The binder covered a target surface made of an exposed helix, bearing both hydrophobic and charged side chains, and a neighboring cleft lined by strands and loops. The target was a GCN5-like N-acetyltransferase domain-containing protein from Betaproteobacteria, and the binder a 63-residue minibinder with three helices and a short tail. All structures and binding effects here were computed, not measured.

Target sequence: MITIRPATPEDLPALFAYLGEQLAENGRDGLLFQPMAPTTEGVPLAMRERFSAGMTSSPGHPGWRHVWIALDDDGAIAGHIDLRGRPEPASSHRTLLGMGVRHDLRRAGIGTRLVQEALAWARASGFAWVDLEVLSQNHKARALYVRMGFVETGEVPDLYRIEGQSIGAVSMSLRM

Starting binder: MEFMTFEEYERREAAALRAYVRRLIAEDDDDDSDELIAALKLSDEELIELVRQAEAMDDFMNV

Modelled complex:
């Protein structure tokens, strides 16, 4: 049974251990989901700060972040999703989405449920749009977001060159 | 409404990162003390670069 709830600061040690494992999967089977080399060093310091500070900030304040975690029967994190503020005040009516599901537990149901939770909160909170970025080759993520109502708003081909590979990026948005 | 320049935003993020590092060191017992000590020595410009890298990782979190 999977339980989904908002994360609190007390969840951060477990969340960072989980996220470190997710970051180490970048490049698994030769496929990148982030435009950088895989890391086995855990969650970078600046990213840990962004989560810590963001989760204690109210929406509309600089750097705000709202995180949900999916927990399995043992209480281990099986997935996460967050919404966070865009950097400029002029785009405060929009929010950015990021998520992940543990590789060995990837089931369409967990990802769908996480997105549903975040979108329900965004709608209730009055955001006009939800935005995300995804590498062009991440076909599973793109398909999930399309099923959830996101529209691909643009693709930039050959945006990154990593280890001799040309990799594009896709922007996706959902109007609330 | 108060508007902030992008440079002011980045410097505030760098300052927040510096404060975070100092807080972690003061709270003791961090297994990453070498990382934290090294981070204390970084310039504002170097901290801004770390913030930019973290933002890029955030932008493409889709696993």
């Amino acid at each position: 049974m999977i339980t989904i709830r908002p994360a609190t600061p007390e969840d951060l040690p477990a969340l960072f251990a989980y996220l470190g494992e997710q970051l180490a999967e970048n490049g698994r089977d030769g496929l990148l989901f982030q435009p950088m080399a895989p890391t086995t060093e855990g969650v970078p310091l600046a990213m840990r700060e962004r989560f810590s500070a963001g989760m204690t900030s109210s929406p509309g304040h600089p750097g705000w972040r709202h995180v949900w975690i999916a927990l399995d029967d043992d209480g281990a994190i099986a997935g996460h999703i967050d919404l966070r503020g865009r950097p400029e005040p002029a785009s405060s009516h929009r929010t950015l989405l990021g998520m992940g599901v543990r590789h060995d537990l990837r089931r369409a149901g967990i990802g769908t449920r996480l997105v549903q939770e975040a979108l329900a909160w965004a709608r209730a909170s009055g955001f006009a749009w939800v935005d995300l970025e995804v590498l062009s080759q991440n076909h599973k993520a793109r398909a999930l977001y399309v099923r959830m109502g996101f529209v691909e708003t643009g693709e930039v081909p050959d945006l990154y060159r990593i280890e001799g590979q040309s990799i594009g990026a896709v922007s996706m948005s959902l109007r609330m | 409404m108060e508007f902030m320049t992008f440079e002011e935003y980045e410097r505030r993020e760098a300052a927040a990162l510096r404060a975070y590092v100092r807080r972690l060191i003061a709270e003791d017992d961090d297994d990453d003390s070498d990382e934290l000590i090294a981070a204390l020595k970084l310039s504002d410009e170097e901290l801004i670069e770390l913030v930019r890298q973290a933002e890029a990782m955030d932008d493409f979190m889709n696993v």

Each step modified the best design so far. Substituted residues belong to the binder, and their contact partners to the target.

## Step 1: Positions 20 and 54

Tyr20 to Met came with Ala54 to Lys. Tyr20 had rested on target Leu45, Arg48, Glu49 and Ser52, and Ala54 on Ala46 and Met47. The variant was predicted to fall far short of the starting design. No reliable complex emerged; losing the ring or crowding a charge against the target helix could have been responsible.

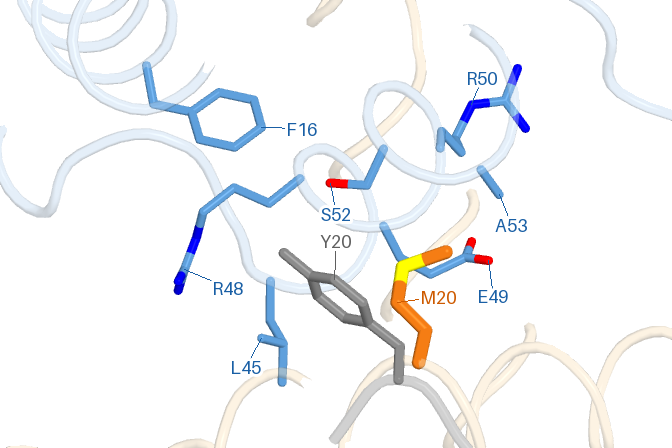
Tyr20 to Met overlaid on the earlier pose, with the old side chain gray, the new one orange, and target residues including Leu45, Arg48 and Glu49 blue. Only one of the repeated predictions is pictured each time, with dashes for its possible hydrogen bonds; the text follows the consensus of the predictions, so the two can differ.

## Step 2: Positions 16 and 59

Ala16, which grazed target Glu49, went to Arg, and Asp59, salt-bridged to Arg84, went to Asn. The result was a gain in predicted binding, and both substitutions were carried forward. Arg16 formed a salt bridge with Glu49 and reached Ala53, while Asn59 hydrogen-bonded to Arg84. The new charge pair plausibly helped, though neither substitution was tested alone.

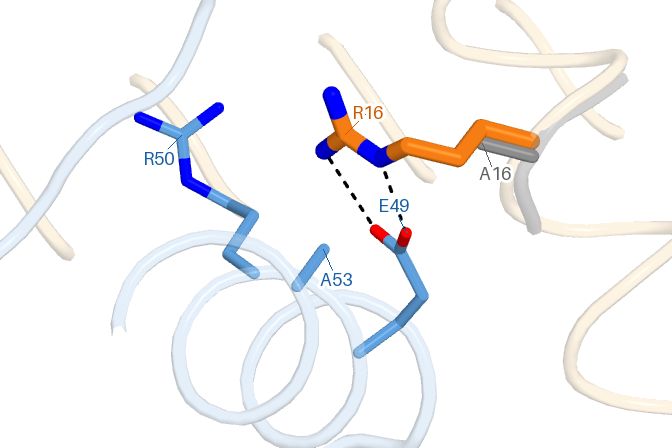
Ala16 to Arg beside target Glu49, Arg50 and Ala53.

## Step 3: Positions 13 and 57

Glu13 to Gln accompanied Met57 to Phe. Glu13 had paired with target Arg50, and Met57 had nestled among Leu23, Met36, Pro44 and Met47. In the model, this appeared to impair binding. Neutral Gln13 lost the salt bridge, and Phe57 kept only Met36 and Met47, perhaps because a rigid ring fitted poorly there.

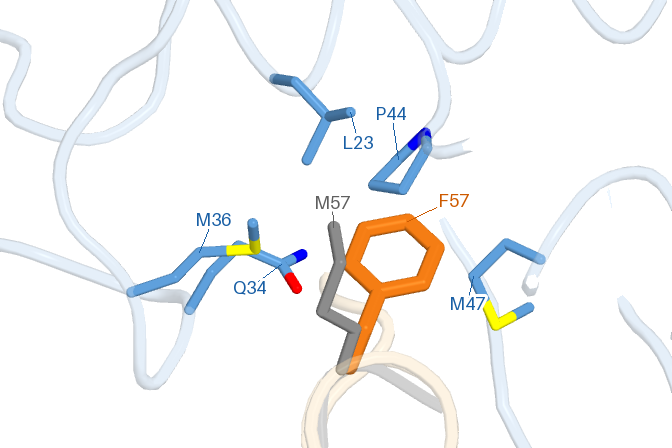
Met57 to Phe among target Leu23, Met36, Pro44 and Met47.

## Step 4: Positions 16, 50, 60 and 63

The substitutions were Arg16 to His, Leu50 to Met, Phe60 to Asn and Val63 to Gln. Phe60 had filled a target patch including Pro35, Val134, Leu135 and Tyr160, and Val63 had touched Gln22 and Phe33. The computed verdict was reduced binding. Asn60 hydrogen-bonded to Tyr160 but covered less surface, Gln63 lost its packing, and His16 lost the Glu49 bridge. Any of these losses could have mattered.

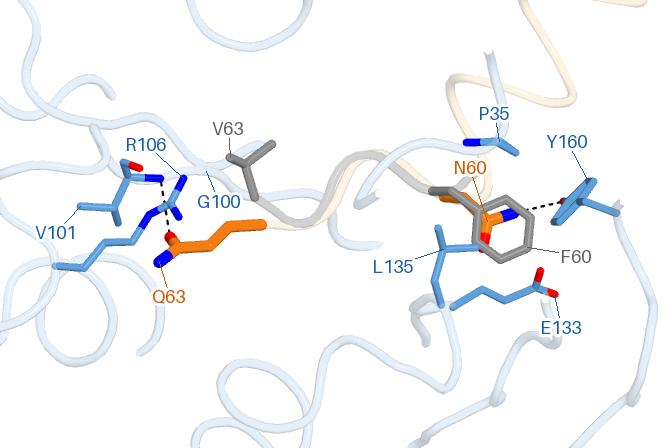
Phe60 to Asn and Val63 to Gln near target Pro35, Val101, Leu135 and Tyr160.

## Step 5: Positions 2 and 20

Glu2, which only brushed target Pro89, went to Asp, and Tyr20, lying on Leu45, Arg48 and Glu49, went to Leu. Modelling suggested that the binder might well bind far less avidly. It could not be placed reliably. Since the other substitution was conservative and peripheral, losing tyrosine's broad ring was the likelier cause.

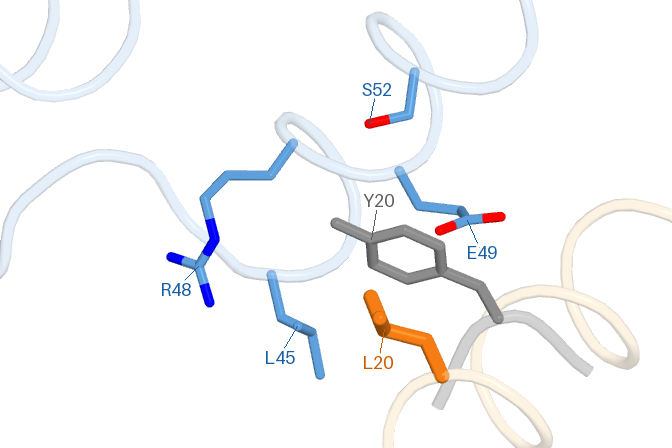
Tyr20 to Leu beside target Leu45, Arg48, Glu49 and Ser52.

## Step 6: Positions 21, 55, 61 and 63

This step tried Val21 to Ala, Glu55 to Arg, Met61 to Phe and Val63 to Ser. Val21 had touched target Leu45, Met61 Leu23, and Val63 Gln22 and Phe33. Binding held about steady, per the model. Phe61 added packing against Leu19, Gln22, Phe33 and His80, possibly offset by Ala21 leaving Leu45 and Ser63 losing a backbone hydrogen bond to Val101.

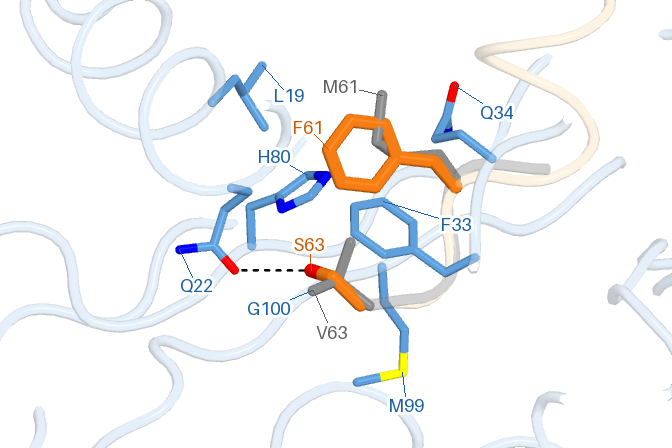
Met61 to Phe and Val63 to Ser among target Leu19, Gln22, Phe33 and His80.

## Step 7: Positions 55, 57, 62 and 63

Glu55 to Tyr joined Met57 to Ile, Asn62 to His and Val63 to Ile. Glu55 had skimmed target Arg50, and Asn62 had hydrogen-bonded with Glu133, Asn138 and Tyr145. The variant was predicted to perform much like the best design so far, which was retained. His62 preserved those bonds and Ile57 kept methionine's contacts, suggesting compatible replacements. Extra packing by Tyr55 and His62 brought no evident net benefit.

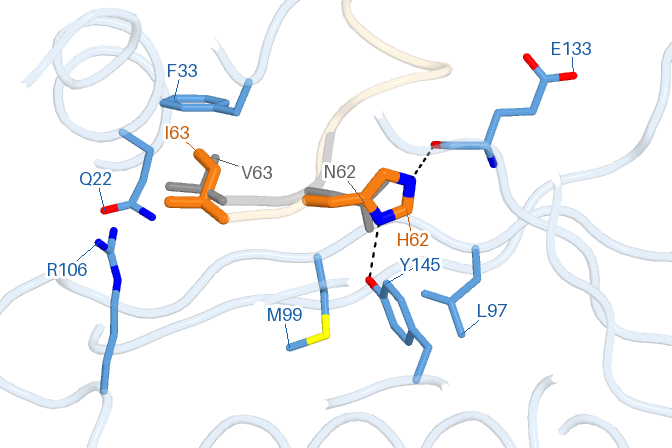
Asn62 to His and Val63 to Ile near target Gln22, Leu97, Glu133 and Tyr145.

## Step 8: Positions 36, 39, 57 and 60

The substitutions were Leu36 to Tyr, Ala39 to Arg, Met57 to Tyr and Phe60 to Met. The first two residues had grazed target Leu45, while Met57 and Phe60 had occupied the patches around Met47 and Leu135. The result was a large predicted loss. With no dependable complex, disruption of both hydrophobic patches was only a plausible explanation.

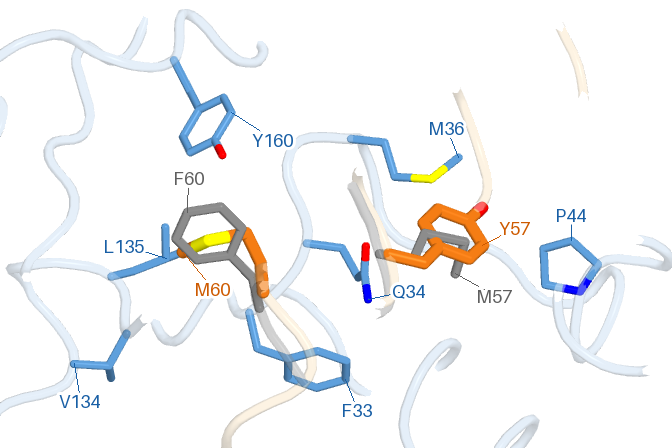
Phe60 to Met and Met57 to Tyr near target Met36, Pro44, Leu135 and Tyr160.

## Step 9: Positions 16, 39, 59 and 60

Arg16 to His came with Ala39 to Pro, Asn59 to Gln and Phe60 to Ile. Arg16 had engaged target Glu49, Asn59 Arg84, and Phe60 the Leu135 patch. Modelled binding appeared severely impaired. Ile60 no longer reached Tyr160 or Ala169, hinting that hydrophobicity without reach was insufficient, although His16 and Gln59 also lost their polar links.

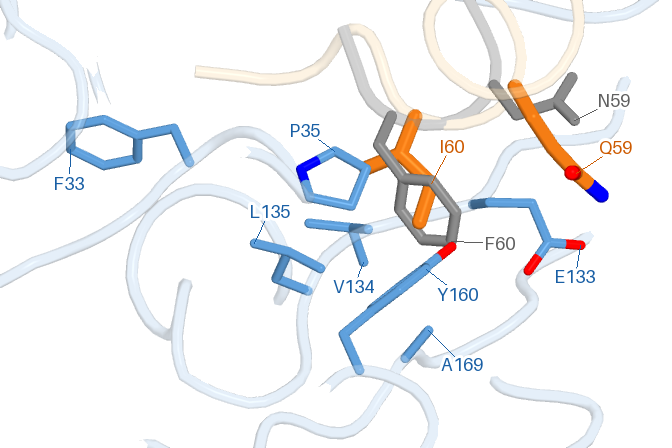
Phe60 to Ile and Asn59 to Gln near target Glu133, Leu135, Tyr160 and Ala169.

## Step 10: Positions 9, 13, 20 and 35

This step combined Tyr9 to Glu, Glu13 to Asp, Tyr20 to Ala and Glu35 to Gly. The tyrosines had covered target Pro87 and the exposed helix, and the glutamates had paired with Arg50 and Arg48. The computed verdict was sharply reduced binding. No convincing placement remained, perhaps because aromatic packing and charge pairing were disturbed together.

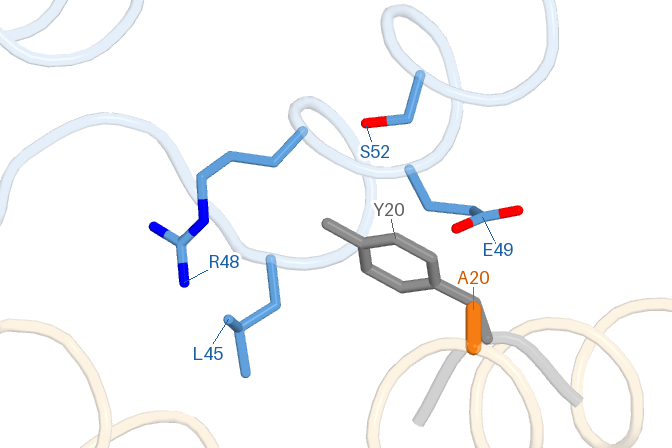
Tyr20 to Ala beside target Leu45, Arg48, Glu49 and Ser52.

## Step 11: Positions 9, 16, 57 and 58

The substitutions were Tyr9 to Ile, Arg16 to Asp, Met57 to Ile and Asp58 to Gln. Asp58 had formed salt bridges with target Arg50, Arg65 and Arg84. This variant was expected to bind far less avidly. The binder shifted, Gln58 made only a hydrogen bond to Arg65, Ile9 left Pro87, and Asp16 faced the similarly charged Glu49. Poorer charge complementarity probably contributed.

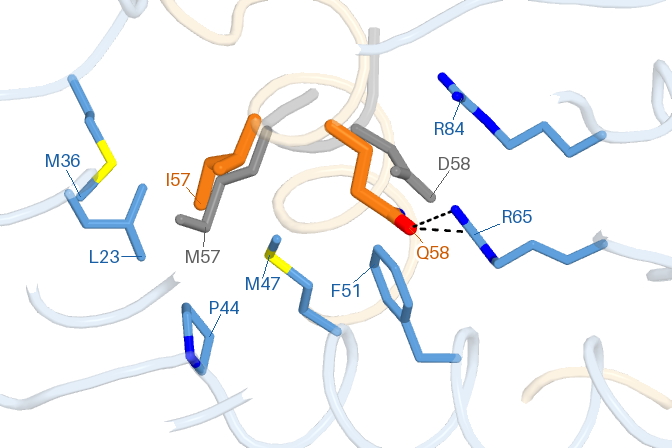
Asp58 to Gln and Met57 to Ile near target Met47, Arg65 and Arg84.

## Step 12: Positions 1, 17, 20 and 62

Met1 to Leu, Leu17 to Asn, Tyr20 to Arg and Asn62 to Arg were tried together. Met1 had touched target Pro89, Leu17 and Tyr20 the exposed helix, and Asn62 Tyr145. Binding dropped steeply, per the model. No trustworthy complex resulted; lost helix packing or a bulky arginine in the cleft might explain it.

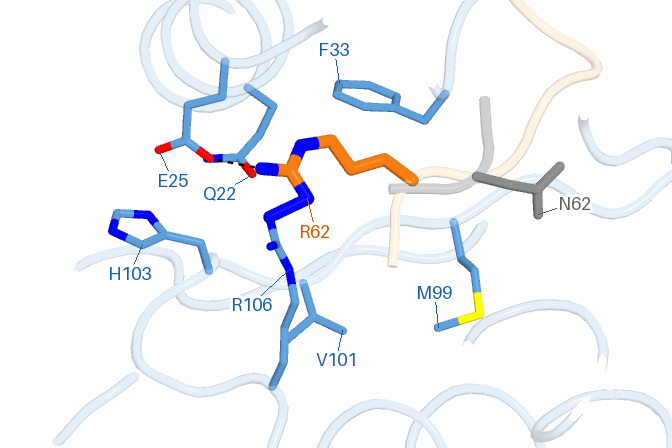
Asn62 to Arg with target Gln22, Glu25, Phe33 and Arg106.

## Step 13: Positions 9, 20, 54 and 55

Tyr9 to Phe joined Tyr20 to Leu, Ala54 to Leu and Glu55 to Lys. Tyr9 had rested on target Pro87, and Tyr20 and Ala54 on the exposed helix. The variant was predicted to greatly underperform the best design so far. Its placement was uncertain, as after each earlier Tyr20 replacement, again implicating that ring.

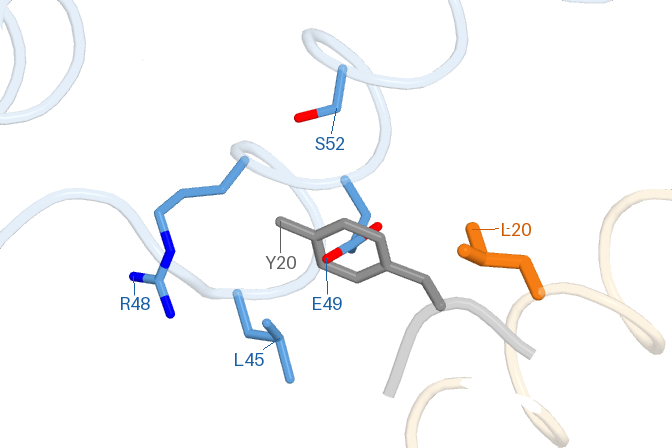
Tyr20 to Leu near target Leu45, Arg48, Glu49 and Ser52.

## Step 14: Positions 35 and 54

Glu35, salt-bridged to target Arg48, went to Val, and Ala54, against Ala46 and Met47, went to Ile. The result was a loss in predicted binding. Ile54 additionally reached Pro44 and Arg50, but Val35 made no lasting contact. The missing bridge, or crowding at position 54, may have outweighed the added packing.

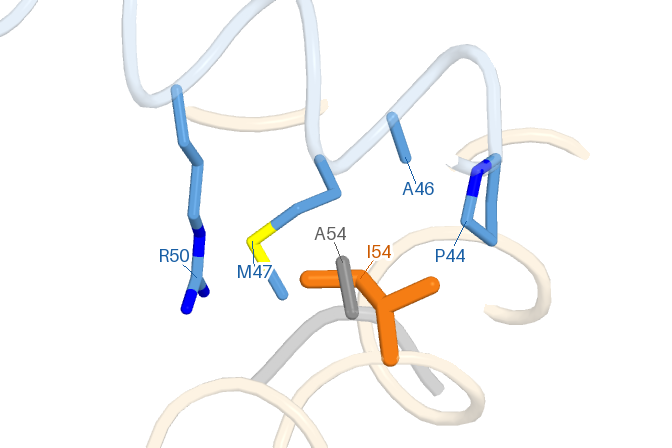
Ala54 to Ile among target Pro44, Ala46, Met47 and Arg50.

## Step 15: Positions 20, 50, 60 and 63

The substitutions were Tyr20 to Lys, Leu50 to Glu, Phe60 to Ser and Val63 to Asn. The two rings had covered the target patches around Leu45 and Leu135. In the model, binding appeared greatly impaired. Lys20 paired with Glu49 while binder Arg16 lost that bridge, and the other new residues made hydrogen bonds. These polar contacts apparently could not replace aromatic packing.

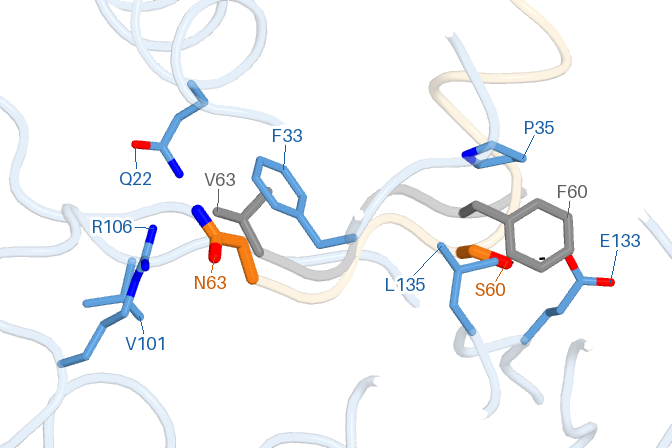
Phe60 to Ser and Val63 to Asn near target Phe33, Arg106, Glu133 and Leu135.

## Step 16: Positions 55, 57, 59 and 61

Glu55 to Met came with Met57 to Ile, Asn59 to Arg and Met61 to Phe. Asn59 had hydrogen-bonded to target Arg84, and both methionines had touched Leu23. The computed verdict was improved binding, and all four were kept. Arg59 formed a salt bridge with Glu133, and Phe61 spread across Leu19, Gln22, Leu23, Met47 and His80. Ile57 held Pro44 and Met47, while Met55 only grazed Arg50. The bridge and fuller pocket were likely contributors, though neither was isolated.

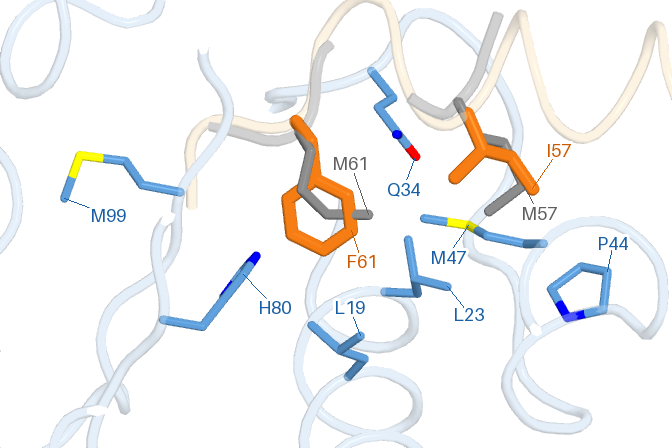
Met61 to Phe and Met57 to Ile among target Leu19, Leu23, Pro44, Met47 and His80.

## What the predictions favored

The best design overall came from step 16 and carried Ala16 to Arg, Glu55 to Met, Met57 to Ile, Asp59 to Arg and Met61 to Phe.

Final binder: MEFMTFEEYERREAARLRAYVRRLIAEDDDDDSDELIAALKLSDEELIELVRQAMAIDRFFNV

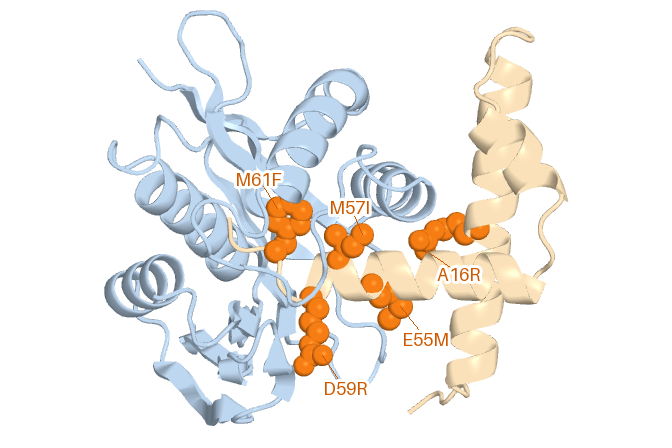
The final complex, with the target pale blue, the binder pale orange and side chains differing from the start as orange spheres.

Because substitutions came in groups, preferences at single positions remained inferences. Along the target's exposed helix, the predictions favored binder Tyr20, a small Ala54 and complementary charges: Glu13, Arg16 and Glu35 facing target Arg50, Glu49 and Arg48, respectively. Toward the cleft, they favored acidic Asp58 amid the target's arginines, Arg59 beside target Glu133, Met or Ile at 57, and Phe at both 60 and 61. Position 62 accommodated hydrogen-bonding Asn or His, while the backbone at 61 and 63 paired with target Met99.

The predictions disfavored designs that replaced Tyr20 or Phe60, enlarged Ala54, put an aromatic ring at 57, or gave up the charge at 13, 16, 35 or 58.